The target is an acetyltransferase from Bacillales, with the sequence MRGRDKFHRYKGFLNLLTALFSIIPKPLLKSTWHATDLLPEPLGLATRYCLLKRLIPKCGDNVFVGRSVEIKQWEKLSIGSNVSIHKQCYLDAGGGITIDNDVSIAHQTSMISFEHAWDDAAMPIRDNPVKYAPITIQSDVWIGCGCRILAGVDIGSRAVVAAGAVVTKPVPPHTVVGGVPAKPIKSI

Our starting minibinder has the sequence MSRFERLFARFLRRNPRHAPLFIEIYRDTKGEGKSEEELLEFFSQLGMFEYDEEEDEYYAFFS

Every structure here, and every gain, loss or tie, is computed rather than measured.

We begin with the binder swaps R17K, H18Y, F22W and G47Q. Loop residues R17 and H18 hydrogen-bond to the target's backbone and its S104, F22 rests on target W142 and V160, and G47 grazes target A163. The variant ranks lower and cannot be placed reliably, so the start remains our working design. Disrupted hydrogen bonds may contribute.

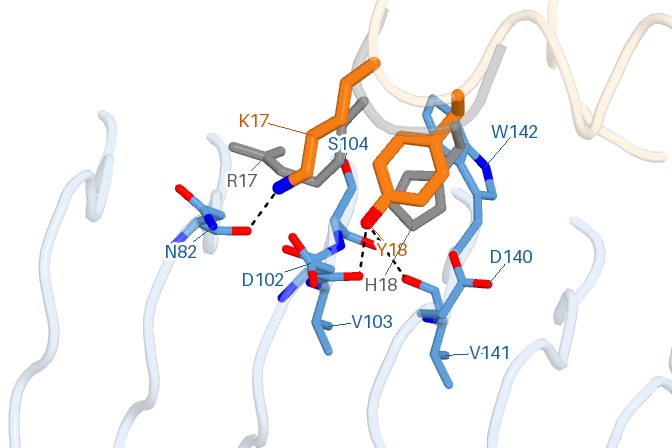
Here are H18Y and R17K, old side chains gray and new ones orange, with target residues including N82, S104 and W142 in blue. In every panel, a dashed line is a polar contact in that particular model; the text goes by what most predictions agree on, which may be fewer bonds.

Next come two loop swaps, M48A and S63Q. Both old residues touch target W142, and S63 hydrogen-bonds to it and to target H86. This is a better predicted binder, and we keep both. A48 only brushes the tryptophan, Q63 lies against target H86, and binder N15 and I25 gain contacts with target W142 and V176, respectively. Perhaps the binder settles more comfortably.

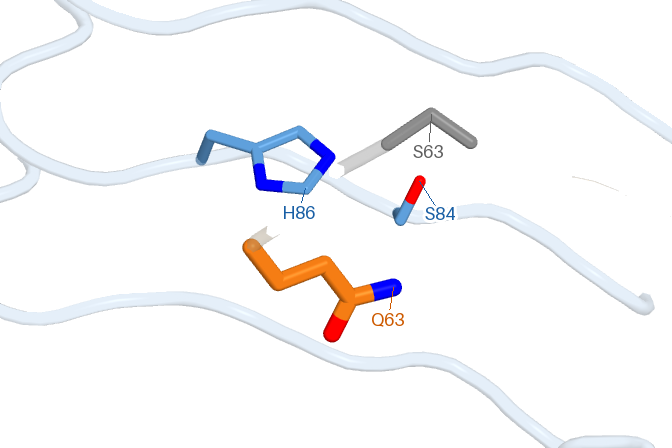
S63Q appears beside target S84 and H86, with the old binder laid onto the new pose.

Now take F11K, L21M, F22Y and D28T, all in helices. Both phenylalanines touch target W142, L21 meets target R158, V160 and I188, and D28 pairs with target K186. The design ranks far lower, with no dependable pose. Putting charge and polarity against the tryptophan is a plausible cause.

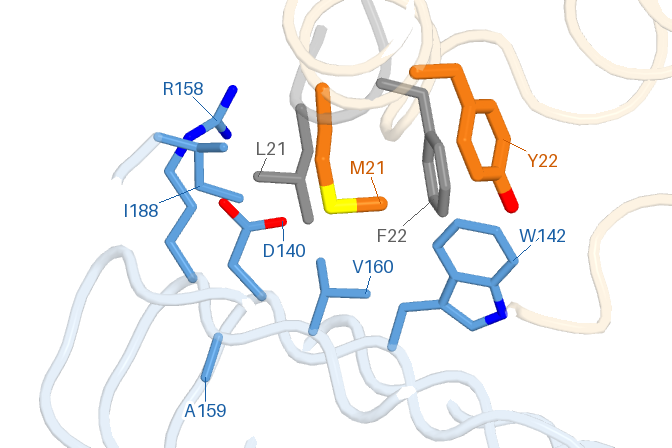
L21M and F22Y are shown with target W142, R158, V160 and I188.

With R17L and H18F, we replace the loop residues that hydrogen-bond to target N82, S84, S104, D140 and V141. The pair is predicted to be harmful. L17 still touches target D102, and F18 lies near target W142, but their hydrogen bonds are gone. Packing alone apparently cannot satisfy this polar patch.

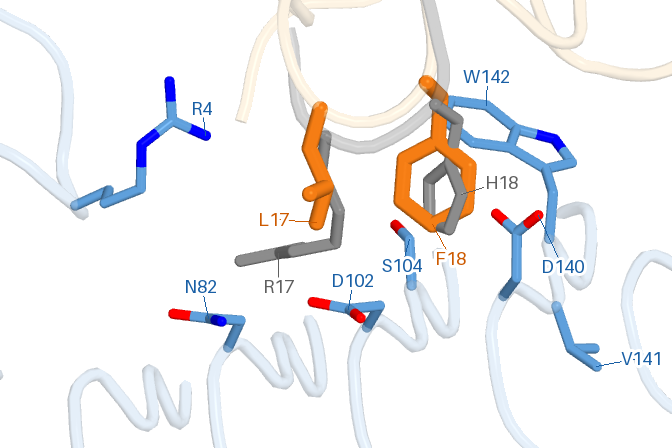
We see H18F and R17L near target D102, S104 and W142.

This step combines F11H, R17D, I25Y and F61M. F11 and F61 touch target W142, R17 lies against target D102, and I25 meets target V160, V176 and I188. The result is far inferior by the score, and its placement is uncertain. One suspect is repulsion between the new aspartate and target D102.

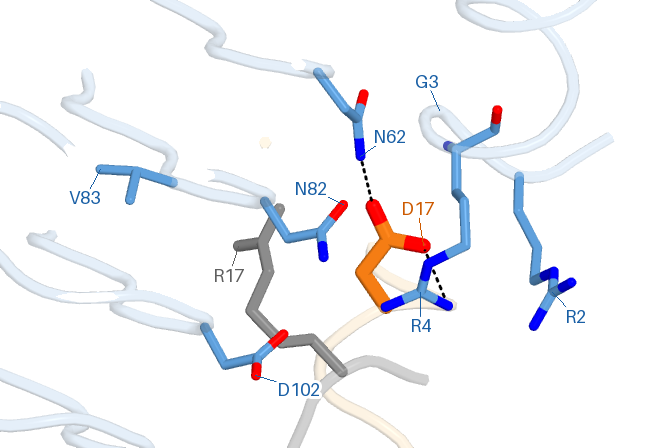
R17D is drawn with target N82, V83 and D102.

P20S changes a proline in the binder's second helix that just reaches target R158. It ranks higher and joins the working design. S20 hydrogen-bonds to that arginine through both backbone and side chain, which probably explains the gain, since proline has no hydroxyl to offer.

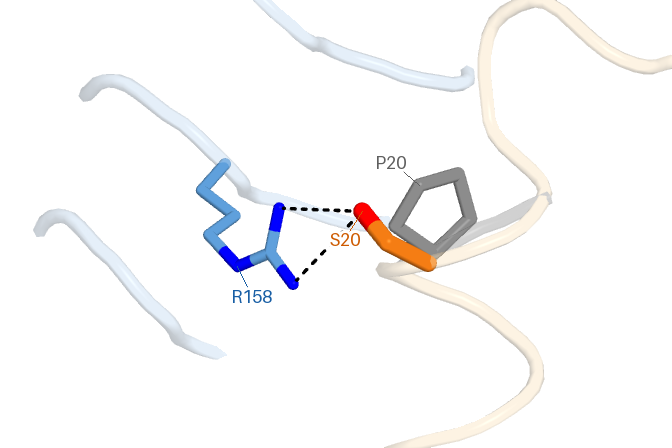
P20S is shown beside target R158.

What about L46F? This third-helix leucine sits against target V160 and A162, its backbone hydrogen-bonded to target W142. We get a far poorer predicted binder with no trustworthy pose. The space may be too tight for a rigid ring.

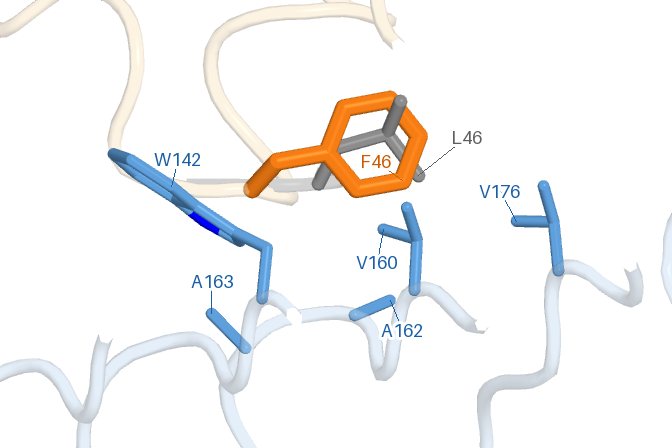
L46F appears among target W142, V160, A162 and V176.

T29D replaces a second-helix threonine that hydrogen-bonds to target K186. The swap is predicted to be harmless but no help, so threonine stays. D29 forms a salt bridge with that lysine, but binder K34 also comes close to it, and the like charges may cancel the benefit.

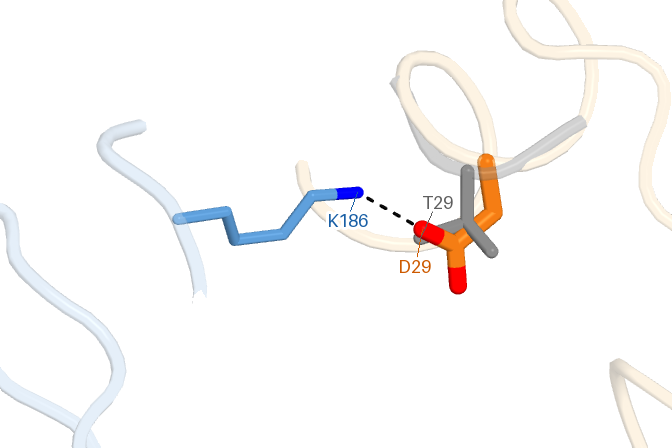
Here is T29D with target K186.

On the same helix, E24Y replaces a glutamate that pairs with target R158 and touches target I188. It ranks lower. Tyrosine preserves the packing, but the salt bridge disappears, as do binder S20's hydrogen bonds to the arginine. Negative charge seems to matter here.

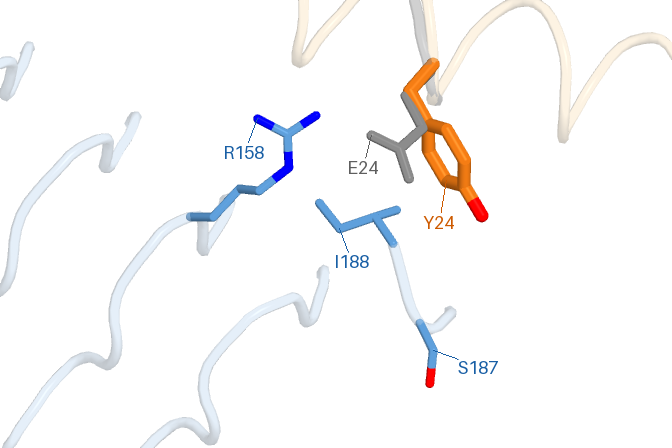
E24Y is drawn with target R158 and I188.

Q63S returns the binder's end residue, now against target H86, to serine. The ranking is about level, and Q63 stays. Serine only skims target S84 and H86, so the glutamine's contact looks dispensable, hinting that M48A mattered more in their shared step.

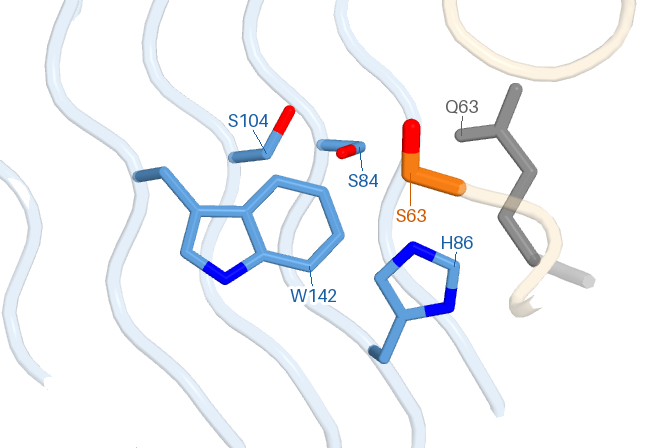
Q63S appears near target S84 and H86.

Then we try E32M, at a second-helix glutamate salt-bridged to target K186. The variant is inferior by the score. Methionine finds no lasting contact, which suggests that the charge pair is useful.

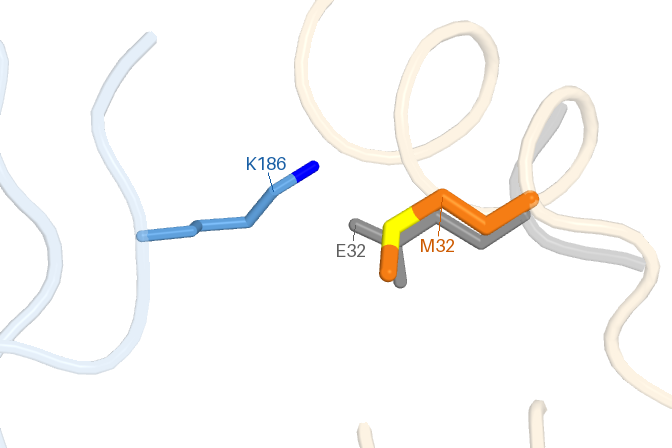
We see E32M beside target K186.

Consider I25V, T29S, Q45K and L46E together. I25 and L46 cover nonpolar surface around target V160, T29 hydrogen-bonds to target K186, and Q45 shares a backbone hydrogen bond with target A163. The set is predicted to be very harmful, and no clear pose emerges. Burying a glutamate could be the main cost.

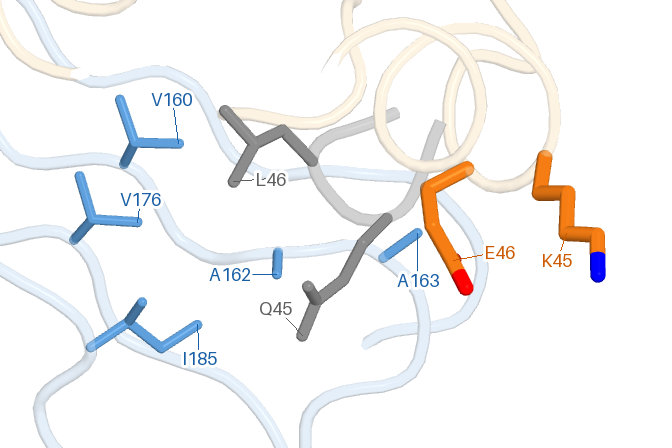
L46E and Q45K are shown near target V160, A162 and A163, with the variant laid onto the earlier pose.

Another step brings F11H, R17Q, F22L and F42H. F11 and F22 contact target W142, R17 hydrogen-bonds around target S104, and F42 leans on target I185 and K186. This ranks far lower and lacks a reliable pose. Weakening aromatic packing and loop hydrogen bonds together may be too much.

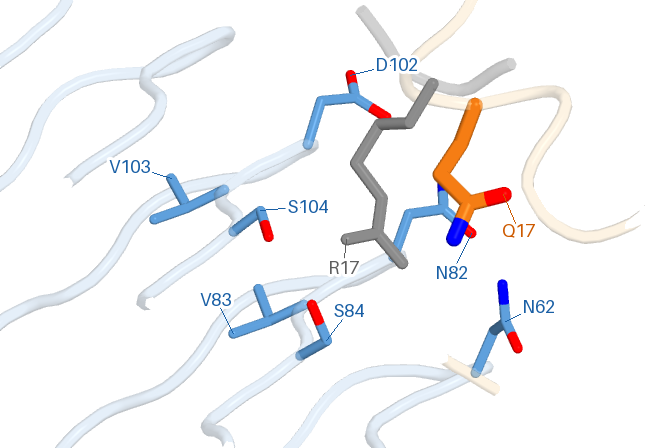
R17Q is drawn among target N82, S84, D102 and S104.

F42E alone changes that third-helix ring on target I185 and K186. The outcome is a far poorer predicted binder. Despite its opposite charge, glutamate hardly reaches the lysine, and binder L46 loses contact with target V160. This position apparently needs nonpolar bulk.

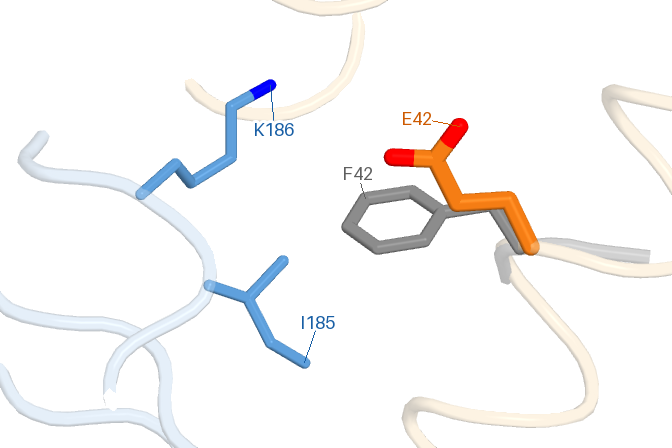
Here is F42E with target I185 and K186.

Now we make R27E, D28S, T29S and Y51F. D28 and T29 engage target K186, by salt bridge and hydrogen bond, while R27 and Y51 have no persistent target contact. The combination is superior by the score and becomes the working design. S28 hydrogen-bonds to the lysine, S29 grazes it, and E27 and F51 remain off the interface. Elsewhere, binder D52 pairs with target K87, Y58 meets target E41, and L46 regains a backbone hydrogen bond with target A163. These indirect gains may explain the result, but we cannot credit any one swap.

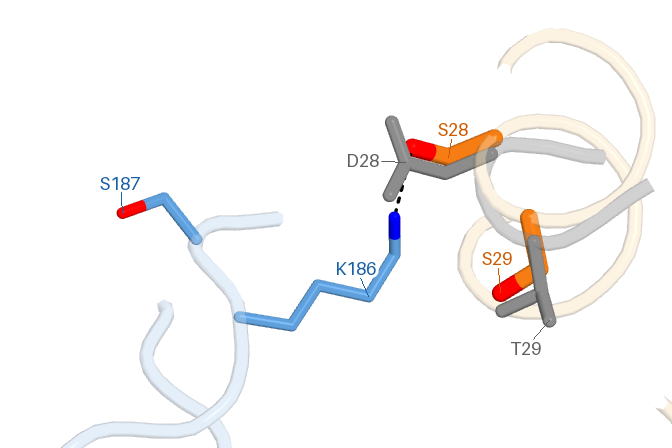
D28S and T29S appear beside target K186 and S187.

Next are S28Y, S29Q, E50F and E54W. The serines sit by target K186, E50 brushes target H107 and C145, and E54 pairs with target R67. The design ranks far lower, with no convincing placement. Added bulk and the loss of a salt bridge are both plausible causes.

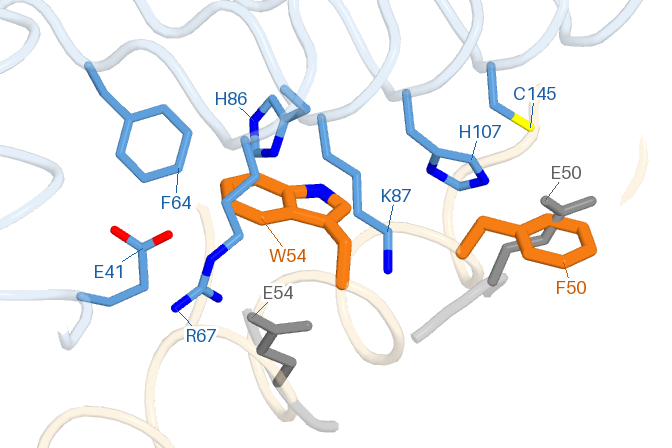
E54W and E50F are shown near target R67, H107 and C145, with the variant laid onto the earlier pose.

Q45L and D52Q change a glutamine lightly touching target A162 and A163, and the loop aspartate paired with target K87. Together they are predicted to be very harmful. L45 gains packing and a backbone hydrogen bond to target A163, but binder L46 loses its own bond there, and Q52 cannot form the salt bridge. The losses probably outweigh the new packing.

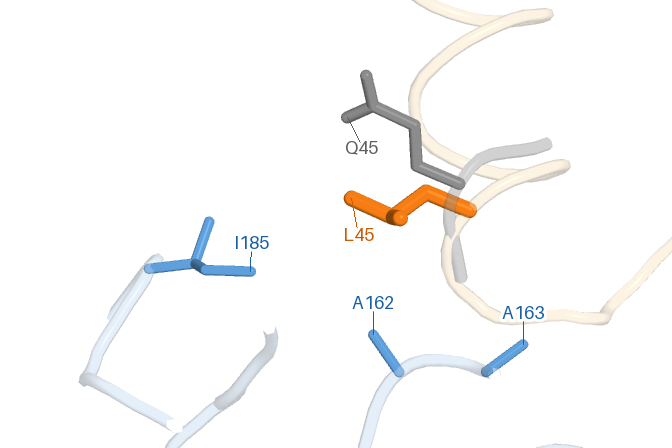
Q45L is drawn with target A162, A163 and I185.

Take I25L, E50R, F62L and Q63E. I25 touches target V176, K186 and I188, F62 rests on target L45 and F64, and E50 and Q63 make only glancing contacts. The variant is far inferior by the score. The pose shifts: E63 meets target H86, but L25 misses target I188, R50 and L62 hold no steady contact, and the bridge to target K87 breaks. Losing the ring may loosen this end of the binder.

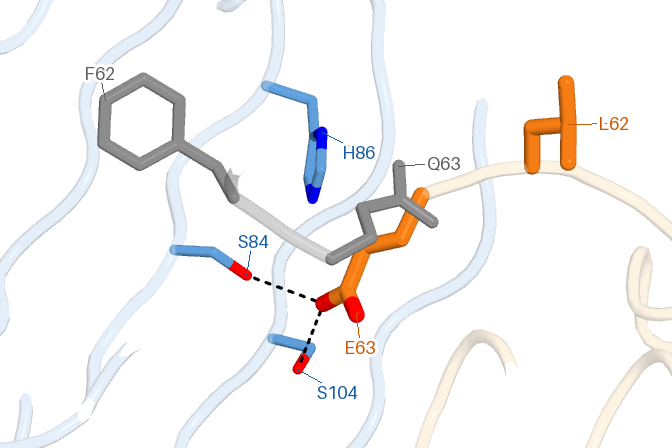
F62L and Q63E appear with target S84, H86 and S104, the old binder laid onto the new pose.

Our best design therefore carries P20S, R27E, D28S, T29S, M48A, Y51F and S63Q. It ranks far higher than the start, with a confidently modelled interface, and its sequence is MSRFERLFARFLRRNPRHASLFIEIYESSKGEGKSEEELLEFFSQLGAFEFDEEEDEYYAFFQ

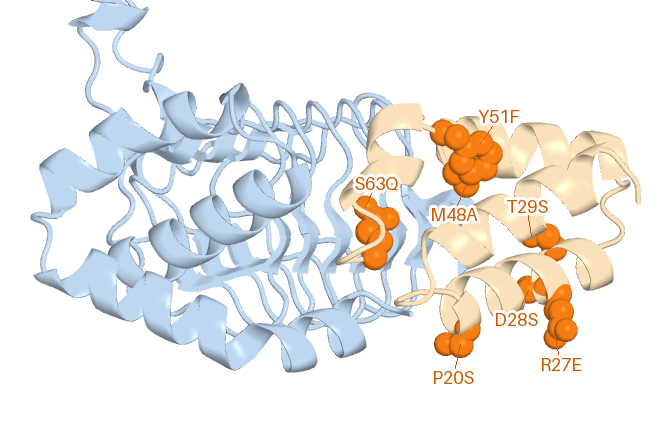
The final complex shows the target in pale blue, the binder in pale orange and the changed side chains as orange spheres.

So what does this target want? The predictions favor a nonpolar center, with binder F11 and F22 on target W142, and binder L21, I25, F42 and L46 across target V160, A162, V176, I185 and I188. Single swaps support leucine at 46 and phenylalanine at 42; the others rest on contacts and grouped swaps, as does binder F62 on target L45 and F64.

Around that center, they favor matched polar groups: binder R17 and H18 hydrogen-bonding near target S104, serine at 20 and an acid at 24 for target R158, and an acid at 32 for target K186. Acids at 52 and 54, facing target K87 and R67, probably help too, while binder positions 29 and 63 tolerate some change. The predictions argue against making the polar loop greasy, removing those acids, charging position 42 or crowding position 46.